Edits to a nanobody designed against a DUF2508 family protein

Target, a DUF2508 family protein from Bacillota: MDARLEENLKAVLAKAATLAAGFFEPPRTALPVTDLYTAVEEAKADWVAARQYFETVTDPDLIDFAIFNLEAAERRYTYLLKQARACGGTG

Starting nanobody (the binder), numbered sequentially: QVQLVESGGGLVQAGGSLTLSCVASGRSVRYLTVGWFRQAPGKEREFVAAISSRDGSTNYADSVKGRFTISRDDAKNTVYLQMNSLKPEETAVYYCAAVYATFIRVSPDDYDYWGQGTQVTVSS

Backbone model:
């Protein structure tokens, strides 16, 4: 088996195990405030990374993927930031 | 790497008009949200206007709405700011800024690429 293929399969199986663990945990109705601020910072970093990825794209066939990735990251950041401000605008 | 060059600044009488140009190189402006910011001496850089990448939607600071118009010419890779009915308090260095984004951004901190600035002086 190709080592790259085995590595990718292990990553997929690890993500599936994480999702299954979340399935057995009690339901959550809202994110804690500290988790929300962490999520905002992570979403900002993902958006910055998507901007940096798009800077490197030269293949016209990948431009659409890079744009969709960029827009998704931007939307997630904008949504989470709005949620964090609505939860009391803590500084 | 995106580079931005502003031009079109200068001295103008109050009530007059100027058109600023921002020529981009390195990447097409159709992928960039482009904004104009200005900074008067001793003040913070403030948002003036922006145009979003793919759909060309625009947003303006309240103080300039109805007097300023931002537009984009993809063939020339240039963004314009038409400034009408200029007031002396609009004397400032005007900066063009850009970022790979699809939405309007009003914070200078959201922009990655900046021009050198062009001076606009409005005399009374």
């Amino acid at each position: 088996m190709d080592a790259r293929l085995e590595e990718n399969l292990k990553a997929v199986l690890a993500k599936a195990a994480t999702l299954a663990a979340g399935f057995f945990e009690p339901p959550r109705t809202a994110l804690p405030v500290t988790d929300l601020y962490t999520a905002v910072e992570e979403a900002k970093a993902d958006w910055v990374a998507a901007r940096q990825y798009f800077e490197t794209v030269t293949d016209p066939d990948l431009i659409d993927f890079a744009i969709f990735n960029l827009e998704a990251a931007e939307r997630r950041y904008t949504y989470l930031l709005k949620q964090a401000r609505a939860c009391g605008g803590t500084g | 790497q995106v580079q931005l060059v502003e031009s079109g600044g200068g001295l103008v009488q109050a009530g007059g008009s100027l058109t600023l140009s921002c020529v981009a190189s390195g990447r097409s402006v159709r992928y960039l949200t482009v904004g104009w910011f200005r900074q008067a001496p001793g003040k913070e850089r403030e948002f003036v206007a922006a145009i979003s990448s793919r759909d060309g939607s625009t947003n303006y600071a309240d103080s300039v709405k109805g007097r300023f118009t931002i537009s984009r010419d993809d063939a020339k890779n240039t963004v314009y700011l038409q400034m009408n009915s200029l007031k002396p308090e609009e004397t400032a260095v005007y900066y063009c800024a850009a970022v790979y984004a699809t939405f309007i951004r009003v914070s200078p901190d959201d922009y990655d690429y900046w021009g050198q600035g062009t001076q606009v002086t409005v005399s009374s």

All structures and effects on binding were computed, and none was measured.

1. The first mutant combined Tyr100Phe, Arg105Lys and Asp110Trp in CDR3. Tyr100 had touched target Arg51, Phe54, Glu55 and Leu70; Arg105, target Trp47, Glu74 and Thr78; and Asp110, target Trp47. The substitutions were predicted to reduce affinity, and the starting design remained the parent sequence. The complex could not be modelled reliably, leaving the cause unknown.

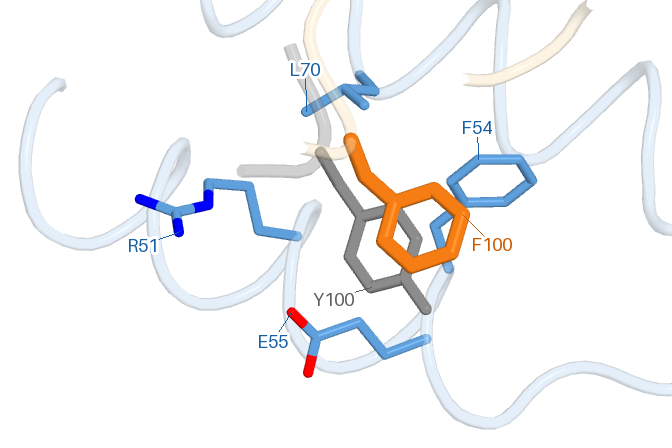
Tyr100Phe (old side chain gray, new orange) with target Arg51, Phe54, Glu55 and Leu70 (blue). Throughout, dashed lines are the polar contacts of just the one model drawn; only those that persist from model to model count as bonds in the text.

2. Phe103Leu and Tyr113Lys altered CDR3, where Phe103 had rested on target Glu74 and Arg75, and Tyr113 had hydrogen-bonded to target Glu55. The prediction was a probable gain in affinity, and this mutant became the parent sequence. Leu103 kept the packing and a backbone hydrogen bond to target Glu74, while Lys113 formed a salt bridge with target Glu55. The charge pair may have helped, although neither edit was tested alone.

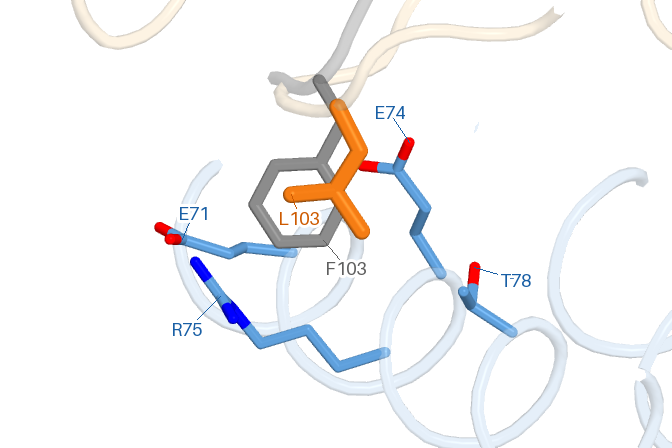
Phe103Leu with target Glu71, Glu74, Arg75 and Thr78.

3. Ser28Phe replaced a CDR1 residue that had no persistent contact with the target. Relative to the parent sequence, it appeared to strongly favor complex formation in the model, and it was carried forward. Phe28 lay against target Phe54, Val57 and Ile63. Covering this hydrophobic patch probably outweighed the loss of a hydrogen bond from binder Arg27 to the backbone of target Phe54.

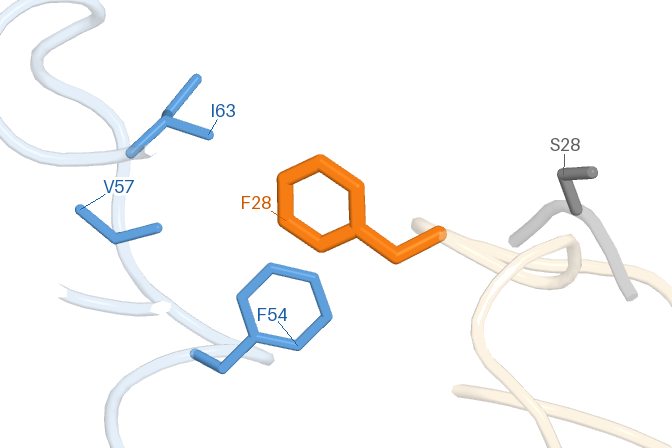
Ser28Phe with target Phe54, Val57 and Ile63, the old binder superposed on the new pose.

4. Phe28Ser removed the ring from that patch, and Leu103Tyr replaced a side chain lying on target Glu74, Arg75 and Thr78. The substitutions greatly reduced predicted affinity and were dropped. Ser28 made no lasting contact, while Tyr103 gained a hydrogen bond to target Arg75 but left Thr78. Given mutant 3, uncovering the patch was the likely main cost.

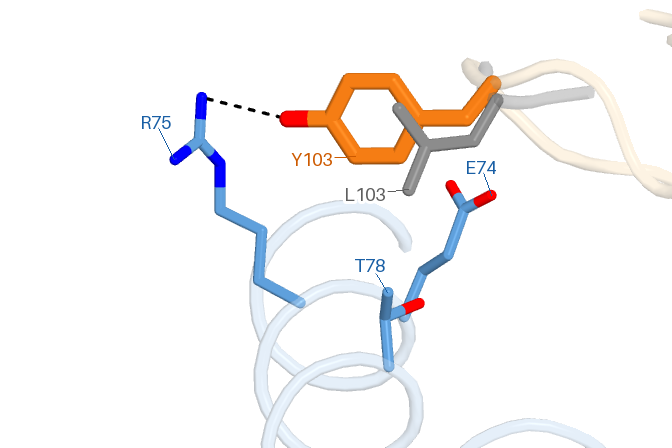
Leu103Tyr with target Glu74, Arg75 and Thr78.

5. Phe28Arg changed the same ring, alongside Thr102Ile in CDR3, where threonine had touched target Glu71 and hydrogen-bonded to Glu74. The model pointed to a large loss in affinity, so the parent sequence stood. Arg28 did not settle on the target, and Ile102 lost the side-chain bond to target Glu74 while keeping the backbone one. Binder Val99, Asp109 and Asp110 also lost contacts. Both edits plausibly mismatched their surroundings, placing charge by a nonpolar patch and hydrocarbon by a carboxylate.

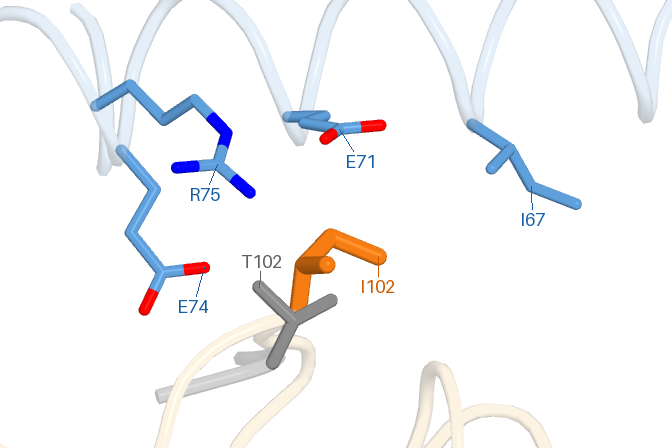
Thr102Ile with target Ile67, Glu71, Glu74 and Arg75.

6. Tyr100Trp was paired with Asp110Asn. Tyr100 had lain against target Arg51, Phe54, Glu55 and Leu70, while Asp110 had formed a salt bridge with target Lys44 and contacted Trp47, Arg51 and Tyr77. The pair was predicted to strongly disfavor complex formation and was discarded. No dependable pose emerged, so excess ring bulk and the lost charge remained only possible explanations.

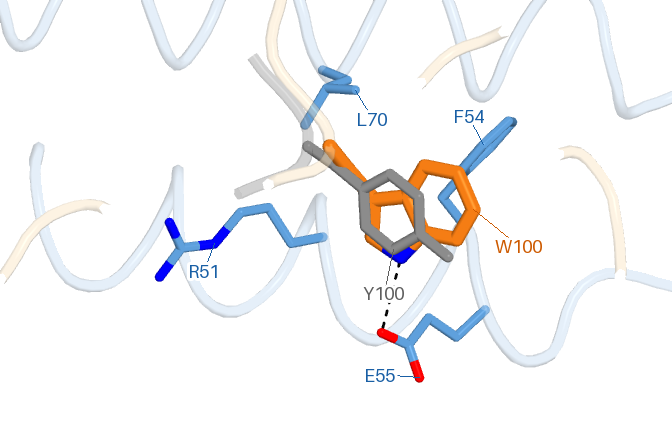
Tyr100Trp with target Arg51, Phe54, Glu55 and Leu70.

7. Arg105Ser shortened a side chain that had engaged the target through packing on Trp47, a salt bridge with Glu74 and a hydrogen bond to Thr78. The substitution was roughly neutral for predicted affinity and was not adopted. Ser105 made no stable contact, while binder Asp110 gained packing against target Tyr77. The arginine apparently contributed less than its contacts suggested, perhaps because desolvation offset its polar bonds.

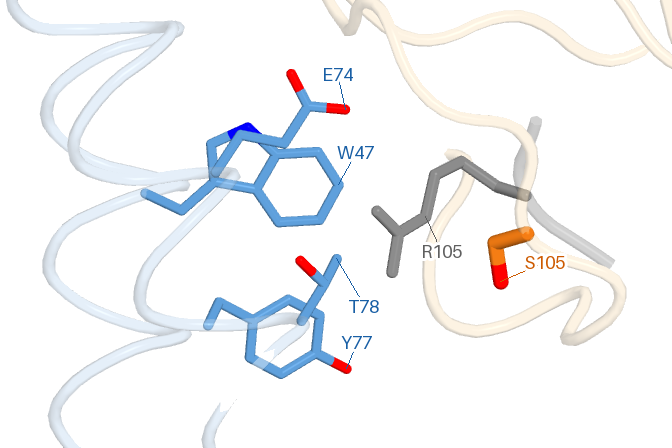
Arg105Ser with target Trp47, Glu74, Tyr77 and Thr78.

8. Val99Ala trimmed a CDR3 residue seated against target Trp47 and Arg51. A large loss in affinity was predicted, and valine was retained. Ala99 only grazed target Arg51. Although binder Ala101 gained contact with target Trp47, binder Phe28 and Tyr100 lost contact with target Val57 and Leu70, respectively. The branched valine probably both filled space and helped position the loops.

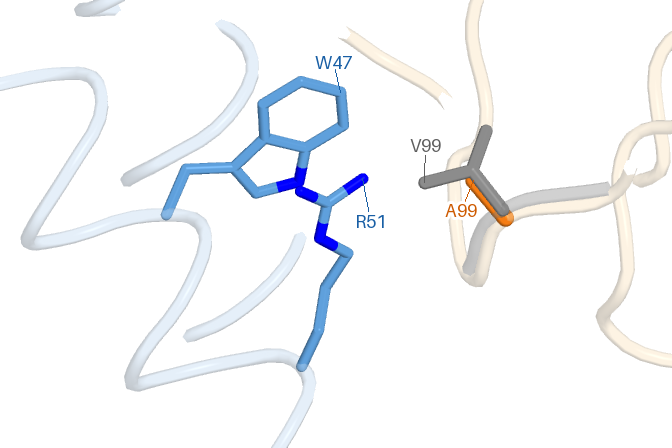
Val99Ala with target Trp47 and Arg51.

9. Tyr31Ala removed a CDR1 ring from target Phe54 and Ile67, and Thr102His replaced the hydroxyl bonded to target Glu74. Relative to the parent sequence, the modelled edits strongly disfavored complex formation and were dropped. Ala31 reached only target Phe54, His102 lost the side-chain hydrogen bond, and binder Tyr100 left target Leu70. Reduced hydrophobic packing, the missing bond or both could have been responsible.

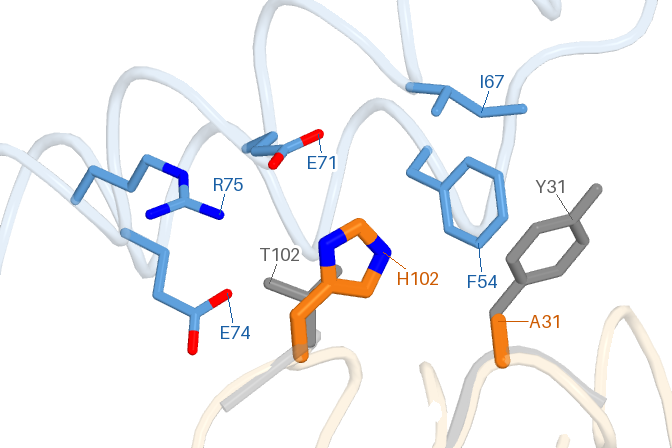
Thr102His and Tyr31Ala with target Phe54, Ile67, Glu71, Glu74 and Arg75.

10. Ala101Arg changed a CDR3 residue that had only brushed target Trp47 and Glu74. The substitution sharply reduced computed affinity and was not kept. Its binding geometry was uncertain, but a long, charged side chain may have lacked room, despite the nearby glutamate.

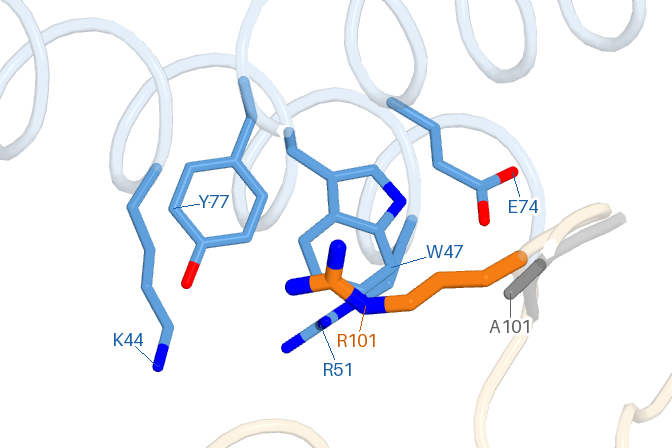
Ala101Arg, superposed on the parent pose, with target Lys44, Trp47, Arg51, Glu74 and Tyr77.

11. Phe28Ile, Tyr100Lys and Asp109Ser were combined. Both rings had packed around target Phe54, and Asp109 in CDR3 had made a backbone hydrogen bond to target Lys44. The calculation indicated a large loss in affinity, leaving the parent sequence unchanged. Without a reliable pose, the removal of both aromatic rings was a plausible but unconfirmed cause.

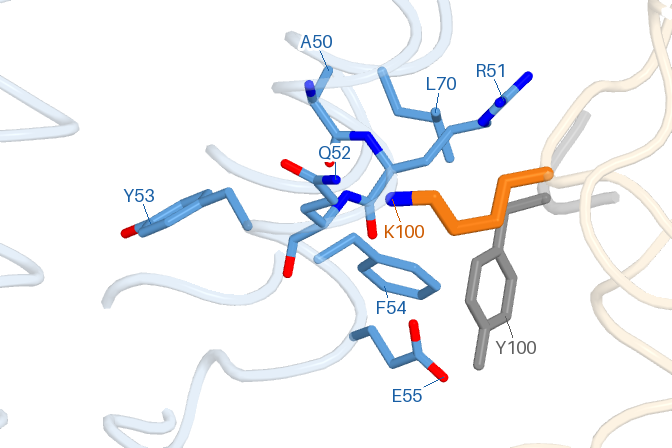
Tyr100Lys, superposed on the parent pose, with target residues including Arg51, Phe54, Glu55 and Leu70.

12. Arg27Lys in CDR1 accompanied Tyr100Val. Arg27 had hydrogen-bonded to the target backbone at Glu55 and Val57, and Tyr100 had spanned target Arg51, Phe54, Glu55 and Leu70. The edits seemed to strongly disfavor the modelled complex and were discarded. Lys27 barely reached its partners, Val100 lost target Leu70, and binder Phe28 lost target Val57. Binder Asp112 also approached the like-charged target Glu55. Lysine probably could not reproduce arginine's hydrogen bonding, nor valine a ring's broad surface.

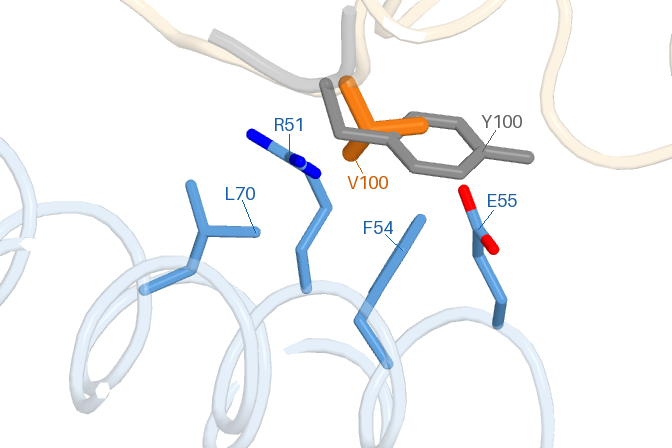
Tyr100Val with target Arg51, Phe54, Glu55 and Leu70.

13. Arg54Lys in CDR2 was combined with Tyr100Phe and Ile104Pro in CDR3. Binder Arg54 had paired with target Glu71 near the like-charged Arg75, Tyr100 had packed as above, and Ile104 had no consistent contact. The substitutions enhanced predicted affinity, giving a new parent sequence. Lys54 kept both charge interactions and added packing on target Glu71, Phe100 kept all its partners but target Leu70, and Pro104 stayed off the target. The added packing or a stiffer loop may have helped, but no edit was isolated.

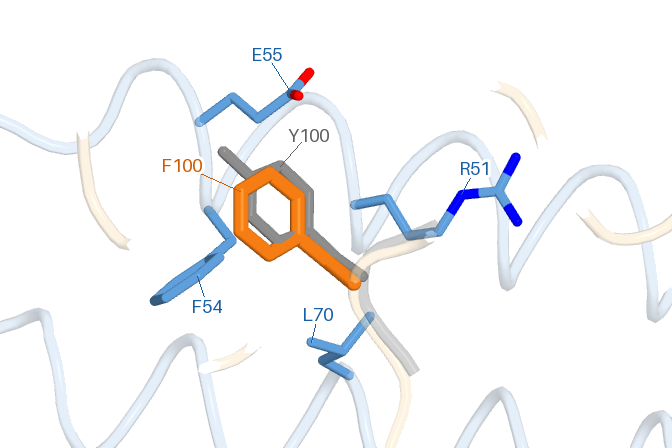
Tyr100Phe with target Arg51, Phe54, Glu55 and Leu70.

14. Phe100Tyr and Arg105Lys were made together. Phe100 had touched target Arg51, Phe54 and Glu55, and Arg105 had touched target Trp47, Glu74, Tyr77 and Thr78. The prediction was a probable loss in affinity, and neither edit was kept. Tyr100 traded target Arg51 for Leu70, while Lys105 retained the polar bonds but lost target Tyr77. These small shifts did not clearly explain the result.

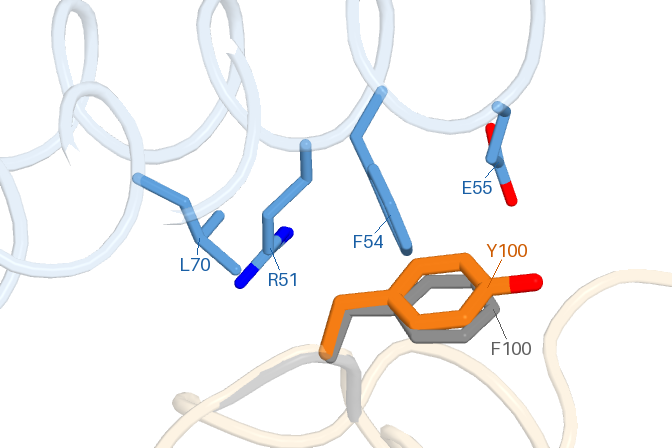
Phe100Tyr with target Arg51, Phe54, Glu55 and Leu70.

15. Val99Tyr enlarged the residue against target Trp47 and Arg51, and Thr102His replaced the threonine at target Glu71 and Glu74. Relative to the parent sequence, the pair was predicted to strongly disfavor complex formation and was dropped. Tyr99 kept both partners, but His102 again lost the side-chain hydrogen bond. Binder Lys54, Leu103 and Asp109 also lost contacts, suggesting that the larger residues had displaced the loops.

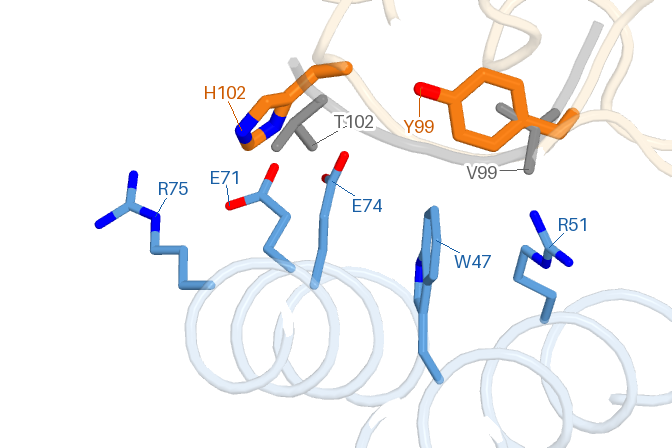
Thr102His and Val99Tyr with target Trp47, Arg51, Glu71, Glu74 and Arg75.

16. Phe28Tyr added a hydroxyl to the ring on target Phe54, Val57 and Ile63, and Arg105Gly removed the side chain at target Trp47, Glu74, Tyr77 and Thr78. The substitutions reduced predicted affinity and were not adopted. Tyr28 exchanged packing on target Val57 for a hydrogen bond to its backbone, and Gly105 made no sustained contact. Since serine had earlier been tolerated at 105, poorer hydrophobic packing or glycine's flexibility seemed likelier causes than the missing arginine contacts.

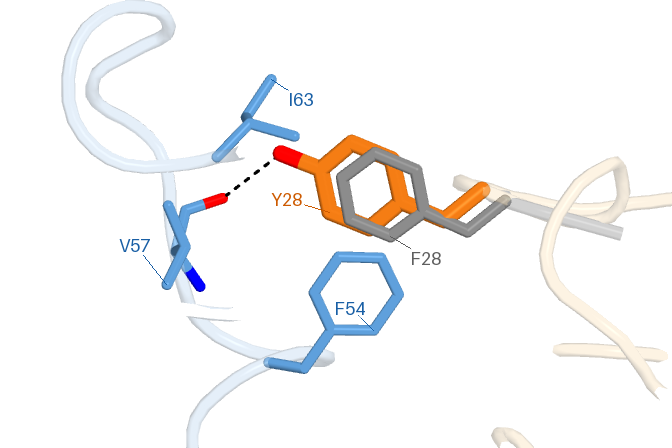
Phe28Tyr with target Phe54, Val57 and Ile63.

The best design overall was mutant 13, carrying Ser28Phe, Arg54Lys, Tyr100Phe, Phe103Leu, Ile104Pro and Tyr113Lys. It was predicted to bind far better than the starting design, through a confidently modelled interface.

Final sequence: QVQLVESGGGLVQAGGSLTLSCVASGRFVRYLTVGWFRQAPGKEREFVAAISSKDGSTNYADSVKGRFTISRDDAKNTVYLQMNSLKPEETAVYYCAAVFATLPRVSPDDYDKWGQGTQVTVSS

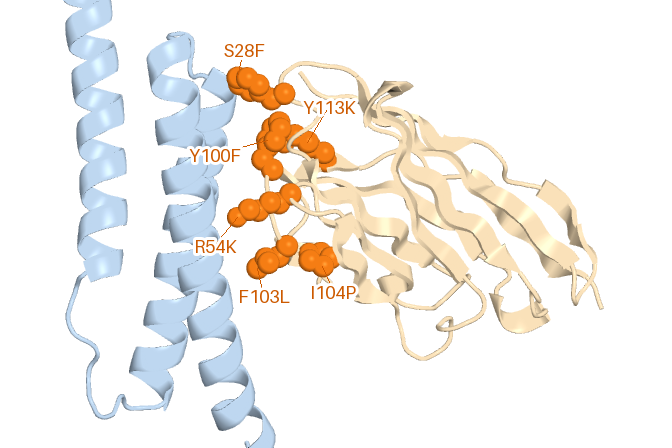
The final complex, with the target pale blue, the binder pale orange and side chains that differ from the start as orange spheres.

The predictions favored aromatic cover around target Phe54, most clearly from phenylalanine at binder position 28 and probably also from Tyr31 and Phe100 or Tyr100. In CDR3 they favored compact side chains: Val99 against target Trp47 and Arg51, a small Ala101 and, judging from combined edits, the Thr102 hydroxyl at target Glu74. The preferred design also had Leu103 and Pro104, and paired binder Lys54, Asp110, Asp112 and Lys113 with target Glu71, Lys44, Arg51 and Glu55, respectively, although these contributions were not separated. Binder Arg105 appeared replaceable by serine. The predictions argued against alanine at 99 and arginine at 101 and, less directly, against polar residues at 28, tryptophan or nonaromatic residues at 100, and bulkier residues at 99 or 102.